The target is a YxcD family protein from Alicyclobacillus.

Target sequence: MFGRNRRDFELSEPDIADACCDFIANRLGCMPQDVLVQLTFSDEDGFGAEITVRGIREKPMQQLDLIDAIQEYVADRDRFRGGDSGVTHVELQFAEHRGVYAIVQFL

Starting antibody Fv, with each chain numbered sequentially: VH: EVQLVESGGGLMRPGGSLKLSCAASGFTFSRSNMSWVRQTPEKRLEWVAYIMHNGRVTYYADTEKGRFTISRDNAKNTLYLQLSSLKIEDTAMYYCVRAIPDYFTKSYWGQGTSVTVSS VL: DIKMTQSPSSMYASLGERVTFTCKASQDIQGRLSWFQQRPGKSPKTLIYRANELLDGVPSRFSGSGSGQDYSLTISSLEYEDMGVYFCLQDYLFPWTFGGGTKLELK

Predicted complex (target, then binder):
């Protein structure tokens, strides 16, 4: 039954940026609108994000931080809930015309 | 200074129920994901339950099998664990834990509250 | 469930020695591994995040390495205060699971 009851969906770059804003705001004790996120990808460094909070550059997010942010974002929102577990697998992707996006599936 | 203070442990018989509490201070509790972790008499650590900062998402270890309920009251800065249908195997020190560490935050562990289940 | 196997279960070492503990996962956990120290009579304390990131305030004599299924913690020069039990934890998939621990005792 591989894949039969899985629900795959995609998060756009704006959705991922929103997830990162929430992630950073919750951890630094600021508002999501105070957080600026620039998603990054390179063959050398992989996926990440440059973070600025109220004009101050913060420690960048790495690939596993992006995945954590996406998992929290998806788990907290009813429109993404696909099953009882709420556990997700996240693959980050890059396409020249799309930028950074994510494929999300419930496990 | 971050403080997590557990309470409500005690000596119980199998089949009993108990509610553990954890009073939090020194950080913004309502923005923190929380967990309960227990340490058995054999000194093994077992993650028990997780709750998201807003209380809407919870996860449980398979071993509790629907017997435990994690909850939080952000107005009172308090985390709870309701233990039901207690078994001898539930004997442990129960720790309140702020977030498994991530890149941006420290995790903090409380001092623990002891639960002993015996016949 | 992902099984975490730590070795050795206990060891004796002298002050100033280099010691290494290992932690093996039953499947690839993609670097989602933390190390904790529990000193006698105390609650656990986090040392390392994401396999190799030292938390603020942790002495630089501690280091972590590994990927995939195989991870290690090294203390470059053992000090008296390093005595205790060391645990690993995976946070790749729920349920999150700890290793059985390695007890470090001074000769």
């Amino acid at each position: 039954m591989f894949g039969r009851n899985r629900r795959d969906f995609e998060l756009s770059e704006p959705d991922i940026a929103d997830a990162c804003c929430d992630f950073i705001a919750n951890r630094l004790g600021c508002m999501p609108q105070d957080v600026l996120v620039q998603l990054t990808f390179s063959d050398e460094d992989g996926f990440g994000a440059e973070i600025t909070v109220r004009g101050i550059r913060e420690k960048p997010m790495q690939q596993l931080d992006l995945i954590d942010a996406i998992q929290e974002y998806v788990a907290d929102r009813d429109r993404f809930r696909g099953g009882d577990s709420g556990v997700t697998h996240v693959e980050l992707q890059f396409a020249e015309h799309r930028g950074v996006y994510a494929i999300v599936q419930f496990l | 200074e971050v403080q997590l203070v557990e309470s409500g442990g005690g000596l119980m018989r199998p089949g009993g129920s108990l509610k553990l509490s954890c009073a939090a201070s020194g950080f913004t509790f309502s923005r923190s994901n929380m967990s309960w972790v227990r340490q058995t008499p054999e000194k093994r650590l077992e993650w028990v339950a997780y709750i998201m900062h807003n209380g809407r998402v919870t996860y449980y270890a398979d071993t509790e099998k629907g017997r435990f309920t994690i909850s939080r009251d952000n107005a009172k800065n308090t985390l709870y664990l309701q233990l039901s249908s207690l078994k001898i195997e539930d004997t442990a020190m129960y720790y309140c834990v702020r977030a498994i560490p991530d890149y941006f935050t420290k995790s903090y562990w409380g001092q623990g509250t002891s639960v002993t289940v015996s016949s | 469930d992902i099984k975490m196997t730590q070795s050795p279960s206990s060891m004796y070492a002298s002050l100033g020695e280099r010691v290494t503990f290992t932690c093996k996962a039953s499947q690839d956990i993609q670097g989602r591994l933390s190390w904790f120290q529990q000193r006698p009579g105390k609650s656990p304390k986090t040392l390392i995040y994401r396999a190799n990131e030292l938390l603020d305030g942790v002495p630089s004599r501690f280091s972590g390495s590994g990927s995939g299924q195989d991870y290690s913690l090294t203390i470059s020069s053992l000090e008296y205060e390093d005595m205790g039990v060391y645990f690993c934890l995976q946070d790749y998939l729920f349920p999150w699971t700890f290793g059985g621990g390695t007890k470090l005792e001074l000769k």

All structures and binding effects described here are computed predictions, not measurements.

In the first round, light-chain Phe94→Leu makes for a better predicted binder. Phe94, in CDR-L3, only grazes the target's Val87, whereas leucine packs against it. The branched side chain probably fits this hydrophobic loop residue more closely. This design becomes the template, the best so far and the basis for the next mutation.

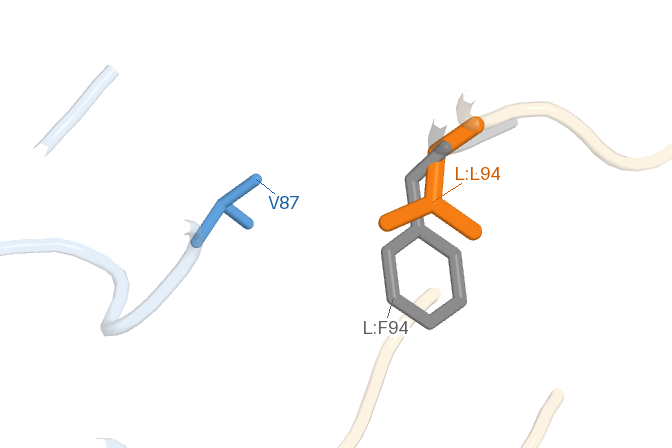
Light-chain Phe94→Leu beside target Val87, with the old side chain gray, the new one orange and target residues blue. The close-ups each come from a single predicted structure, whose polar contacts are dashed; the text counts only contacts that most of the models share.

The predicted effect of heavy-chain Val57→Met on affinity is strongly detrimental. In CDR-H2, valine rests against the target's helical Ala75 and Asp76, but methionine keeps only Ala75. The pose shifts, and heavy-chain Tyr103 loses its packing on target Asp65. A longer side chain may not fit here without moving the antibody. The template keeps valine.

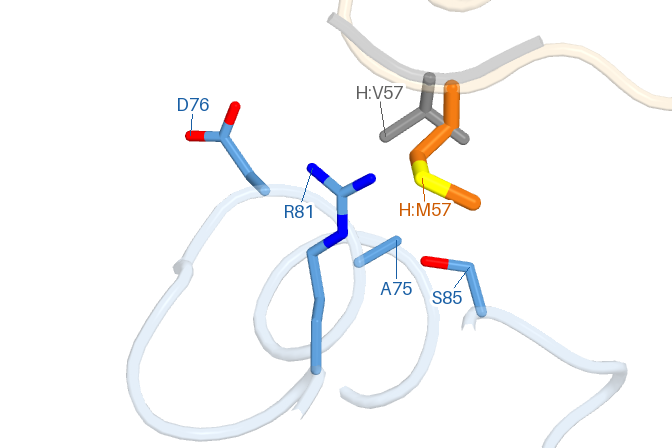
Heavy-chain Val57→Met with target Ala75, Asp76, Arg81 and Ser85.

Together, heavy-chain Val57→Asn and Tyr103→Asp greatly weaken predicted binding. No reliable pose emerges. The pair puts a polar amide in valine's packing site and removes a CDR-H3 tyrosine that hydrogen-bonds to the target's Lys59 and packs against Lys59 and Asp65. An aspartate near Asp65 could also be repelled, but the two effects cannot be separated. Both mutations are dropped.

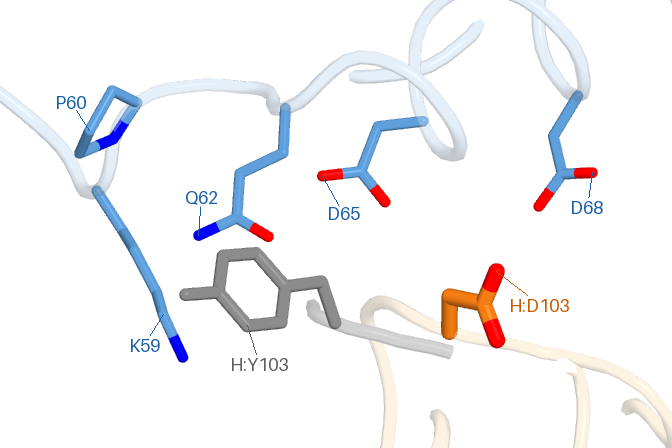
Heavy-chain Tyr103→Asp, laid onto the template's pose, near target Lys59, Asp65 and Asp68.

The binder bearing heavy-chain Phe104→Arg is predicted to engage the target more tightly than the template does. In CDR-H3, phenylalanine packs against target Phe23, Ile24, Arg27 and Leu28. Arginine packs against Ile24 and Lys59 and hydrogen-bonds to the backbone of Lys59 and Pro60. Its long stem and polar tip seem suited to a site where hydrophobic surface meets exposed backbone.

Nearby, heavy-chain Tyr103 gains hydrogen bonds to target Arg27 and Asp65, and light-chain Tyr49 gains one to Asp68, although heavy-chain Asp102 and Tyr103 each give up a packing contact. Arg104 joins the template.

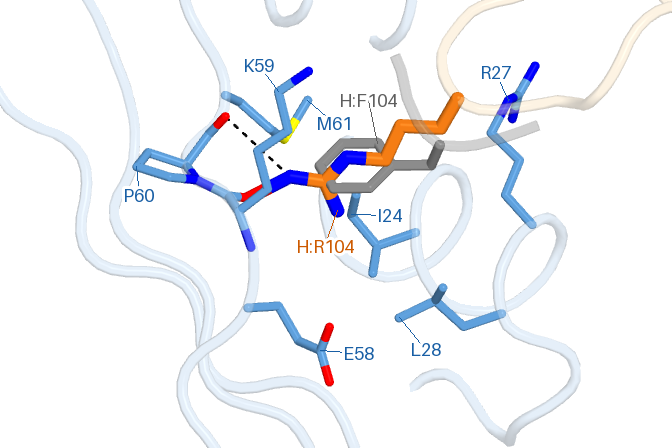
Heavy-chain Phe104→Arg with target Ile24, Arg27, Leu28, Lys59 and Pro60.

Next, heavy-chain Met52→Ser makes for a far worse predicted binder. Methionine reaches from CDR-H2 to lie against the target's Glu72 and Asp76, a reminder that charged residues also offer carbon atoms to pack on. Serine is probably too short to do this, and the variant cannot be placed with confidence. Met52 stays.

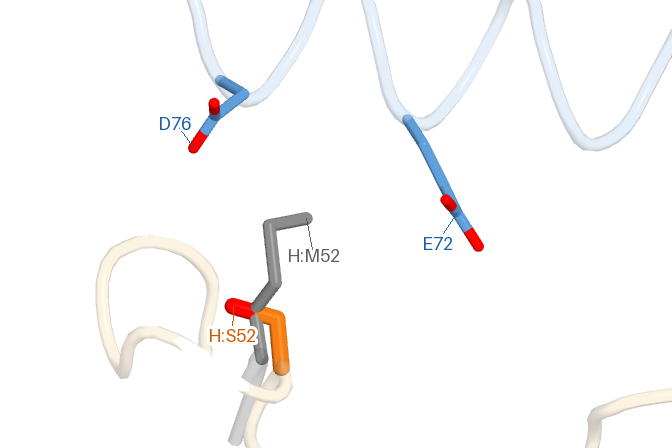
Heavy-chain Met52→Ser beside target Glu72 and Asp76.

For heavy-chain Tyr50→Val with light-chain Leu94→Tyr, the expected effect on affinity is strongly detrimental. Tyr94 packs against target Val87 as leucine does. Tyr50, in CDR-H2, only brushes target Glu72, and valine makes no lasting contact. Heavy-chain Met52 loses its packing on target Asp76, Tyr103 loses its backbone bond to Arg27, and other CDR-H1 and CDR-H2 contacts rearrange. This round alone cannot assign the loss to either mutation, and the template stands.

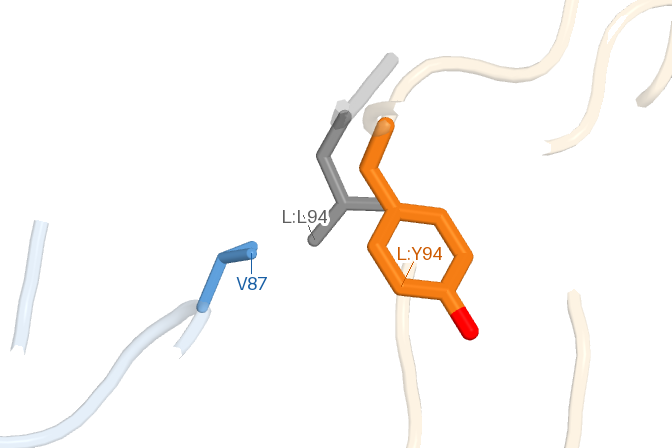
Light-chain Leu94→Tyr beside target Val87.

Combining light-chain Gln30→Glu with Leu94→Tyr strengthens predicted binding. Position 30, in CDR-L1, barely reaches target Leu64 and His89 with either residue, and position 94 still packs against Val87, so the local contacts do not explain the gain. Elsewhere, heavy-chain Tyr59 now packs against Val87, and Arg104 gains a salt bridge to target Glu58 while losing its bond to the Lys59 backbone. Heavy-chain Tyr103 loses its two hydrogen bonds.

Both mutations enter the template, with neither credited alone. Since Tyr94 is tolerated here, Tyr50→Val becomes the likelier cause of the previous loss, perhaps because the ring supports neighboring loops.

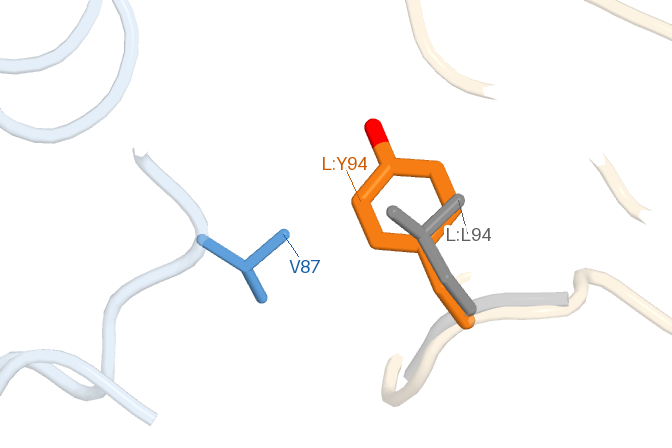
Light-chain Leu94→Tyr, in the design also carrying Gln30→Glu, beside target Val87.

The binder bearing heavy-chain Tyr103→Ser and Arg104→Tyr is expected to engage the target about as tightly as the template does. In the template, Tyr103 packs against target Phe23, Ile24, Arg27 and Asp65. The new Tyr104 takes over the first three, adds Lys59 and Met61, and hydrogen-bonds to the backbone of Lys59 and Pro60. Ser103 hydrogen-bonds to Lys59 and Asp65.

In effect, the ring moves along by one position. The Glu58 salt bridge is lost, and heavy-chain Asp102 comes close to the like-charged target Asp65, which may offset the new bonds. The template is retained.

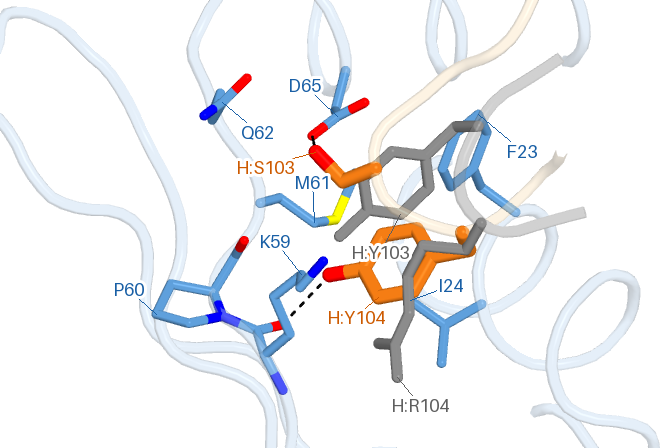
Heavy-chain Tyr103→Ser and Arg104→Tyr with target Phe23, Ile24, Lys59, Pro60, Met61 and Asp65.

On its own, heavy-chain Arg104→Tyr makes for a worse predicted binder. Tyr104 packs against target Phe23, Ile24, Arg27, Met61 and Asp65 and bonds to the backbone from Lys59 to Met61. However, the Glu58 salt bridge disappears, and heavy-chain Tyr103 loses contact with Phe23. Adjacent rings may compete for one patch, which would also fit the earlier gain from replacing Phe104. Arg104 stays.

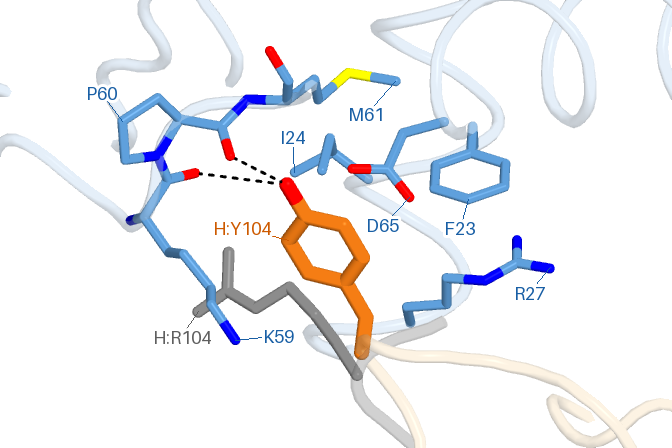
Heavy-chain Arg104→Tyr with target Phe23, Ile24, Arg27, Lys59, Pro60 and Met61.

The computed effect of light-chain Tyr49→Arg on affinity is strongly detrimental. This framework tyrosine only skims the target's Asp68, so a positive charge might look useful, yet the variant has no dependable pose. The contacts do not explain this, though light-chain Arg32 and Arg50 already pair with Asp68, and another arginine may crowd them. The mutation is discarded.

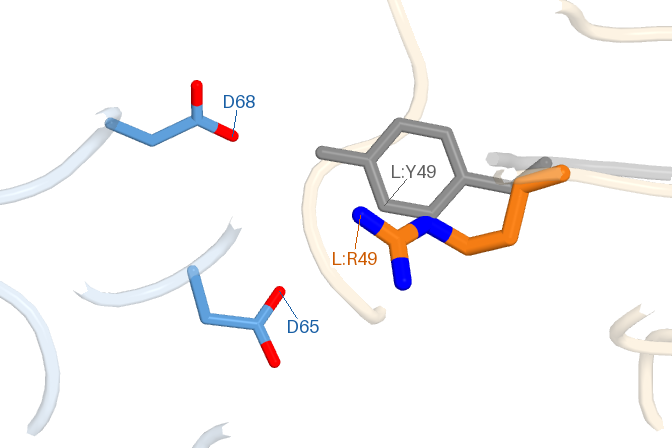
Light-chain Tyr49→Arg, laid onto the template's pose, near target Asp65 and Asp68.

By itself, heavy-chain Tyr103→Ser greatly weakens predicted binding. The ring that covers target Phe23, Ile24 and Arg27 is gone, and no trustworthy pose is found. The same serine is tolerated beside Tyr104, suggesting that this patch needs a ring from one of the two positions. The template keeps Tyr103.

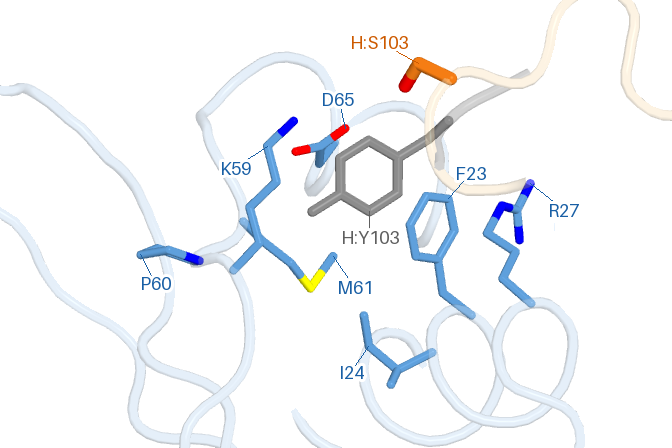
Heavy-chain Tyr103→Ser with target Phe23, Ile24, Arg27 and Asp65.

The binder bearing heavy-chain Tyr103→Ser and Thr105→Gln is predicted to engage the target far less tightly than the template does. Ser103 trades the ring's packing for a hydrogen bond to target Asp65. Gln105, also in CDR-H3, packs against Arg27, which threonine scarcely reaches. Heavy-chain Arg104 leaves target Glu58 for Arg27 and Lys59. These contacts apparently cannot replace the ring, and neither mutation is kept.

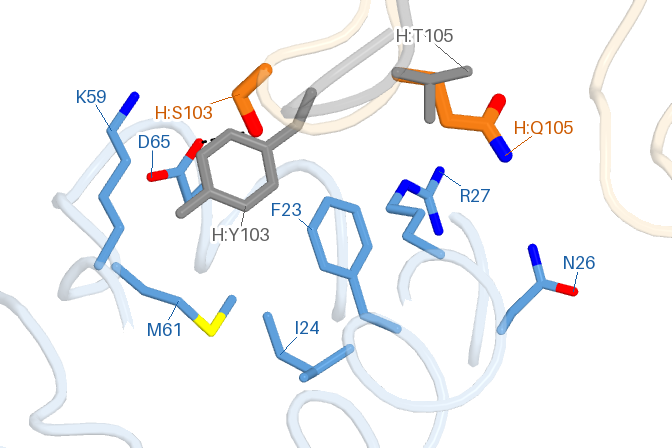
Heavy-chain Tyr103→Ser and Thr105→Gln with target Phe23, Ile24, Arg27 and Asp65.

Against the target, heavy-chain Asn54→Tyr makes for a much worse predicted binder. Asparagine, in CDR-H2, hydrogen-bonds to target Asp76, and with tyrosine the pose becomes uncertain. A bulky ring probably cannot reproduce the small amide's bonding geometry. Asn54 stays.

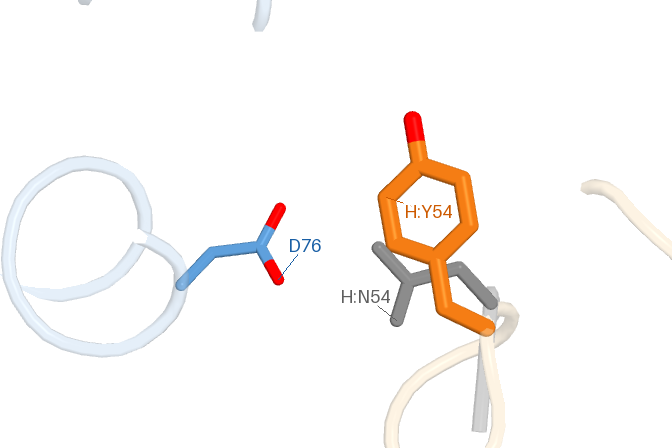
Heavy-chain Asn54→Tyr, laid onto the template's pose, beside target Asp76.

For heavy-chain Tyr103→His with light-chain Arg32→Gly, the predicted effect on affinity is detrimental. The pose shifts, and His103 leaves the target's Phe23 patch to pack against Leu64 and Asp68, hydrogen-bonding to the latter. Heavy-chain Arg104 moves onto Phe23 and Ile24, abandoning Glu58. In CDR-L1, glycine gives up arginine's packing on Leu64 and its salt bridge to Asp68, and light-chain Arg50 loses its own bridge to Asp68. Either mutation could be responsible, and both are dropped.

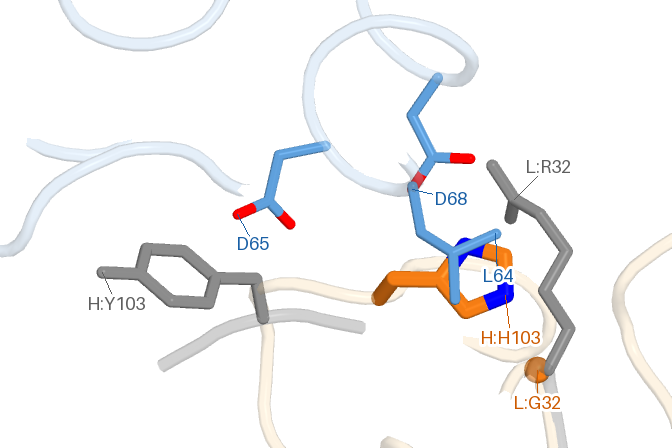
Heavy-chain Tyr103→His and light-chain Arg32→Gly, with the template laid onto the new pose, near target Leu64, Asp65 and Asp68.

Heavy-chain Arg31→Ser leaves predicted binding essentially unchanged. In CDR-H1, arginine hydrogen-bonds to the target's Ala25 backbone and to Asn26, and packs against Asn26 and Gly29. Serine still bonds to and packs against Asn26, and heavy-chain Ser30 adds a backbone bond there, so arginine's length and charge seem dispensable. The template keeps Arg31.

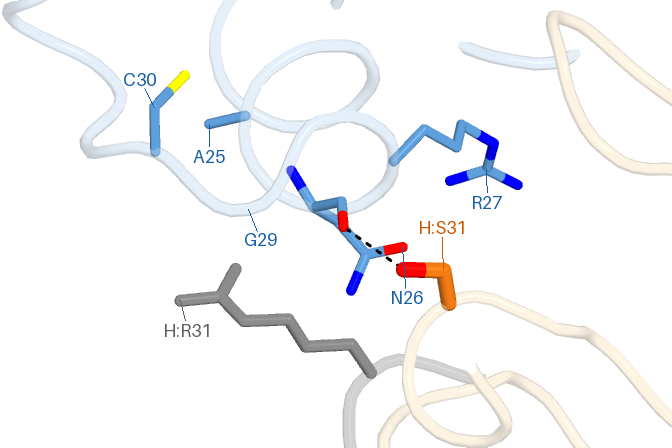
Heavy-chain Arg31→Ser with target Ala25, Asn26 and Gly29.

The best design overall carries heavy-chain Phe104→Arg and light-chain Gln30→Glu and Phe94→Tyr. It is predicted to bind far better than the starting antibody, with a confidently modelled interface.

Final sequence: VH: EVQLVESGGGLMRPGGSLKLSCAASGFTFSRSNMSWVRQTPEKRLEWVAYIMHNGRVTYYADTEKGRFTISRDNAKNTLYLQLSSLKIEDTAMYYCVRAIPDYRTKSYWGQGTSVTVSS VL: DIKMTQSPSSMYASLGERVTFTCKASQDIEGRLSWFQQRPGKSPKTLIYRANELLDGVPSRFSGSGSGQDYSLTISSLEYEDMGVYFCLQDYLYPWTFGGGTKLELK

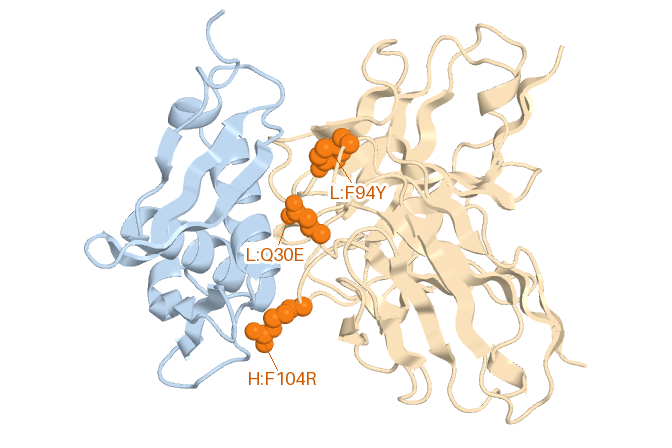
The final complex, with the target pale blue, the binder pale orange and side chains that differ from the start as orange spheres.

For this target, the predictions favor one aromatic ring from CDR-H3 on the patch formed by Phe23, Ile24 and Arg27. Heavy-chain Tyr103 supplies it, flanked by Asp102 and Arg104, which pair with target Arg27 and Glu58. Along the target's Glu72, Ala75 and Asp76, they favor long Met52 and compact Val57 for packing and small, polar Asn54 for hydrogen bonding, all on the heavy chain. In the favored design, light-chain Arg32 and Arg50 pair with target Asp68, and light-chain Tyr94 covers Val87, as leucine also can. Heavy-chain position 31 accepts either arginine or serine.

The predictions argue against leaving the Phe23 patch without a ring, or placing rings at both heavy-chain 103 and 104. They also disfavor shrinking heavy-chain Met52 and probably Tyr50, enlarging heavy-chain Asn54 or Val57, and adding arginine at light-chain 49.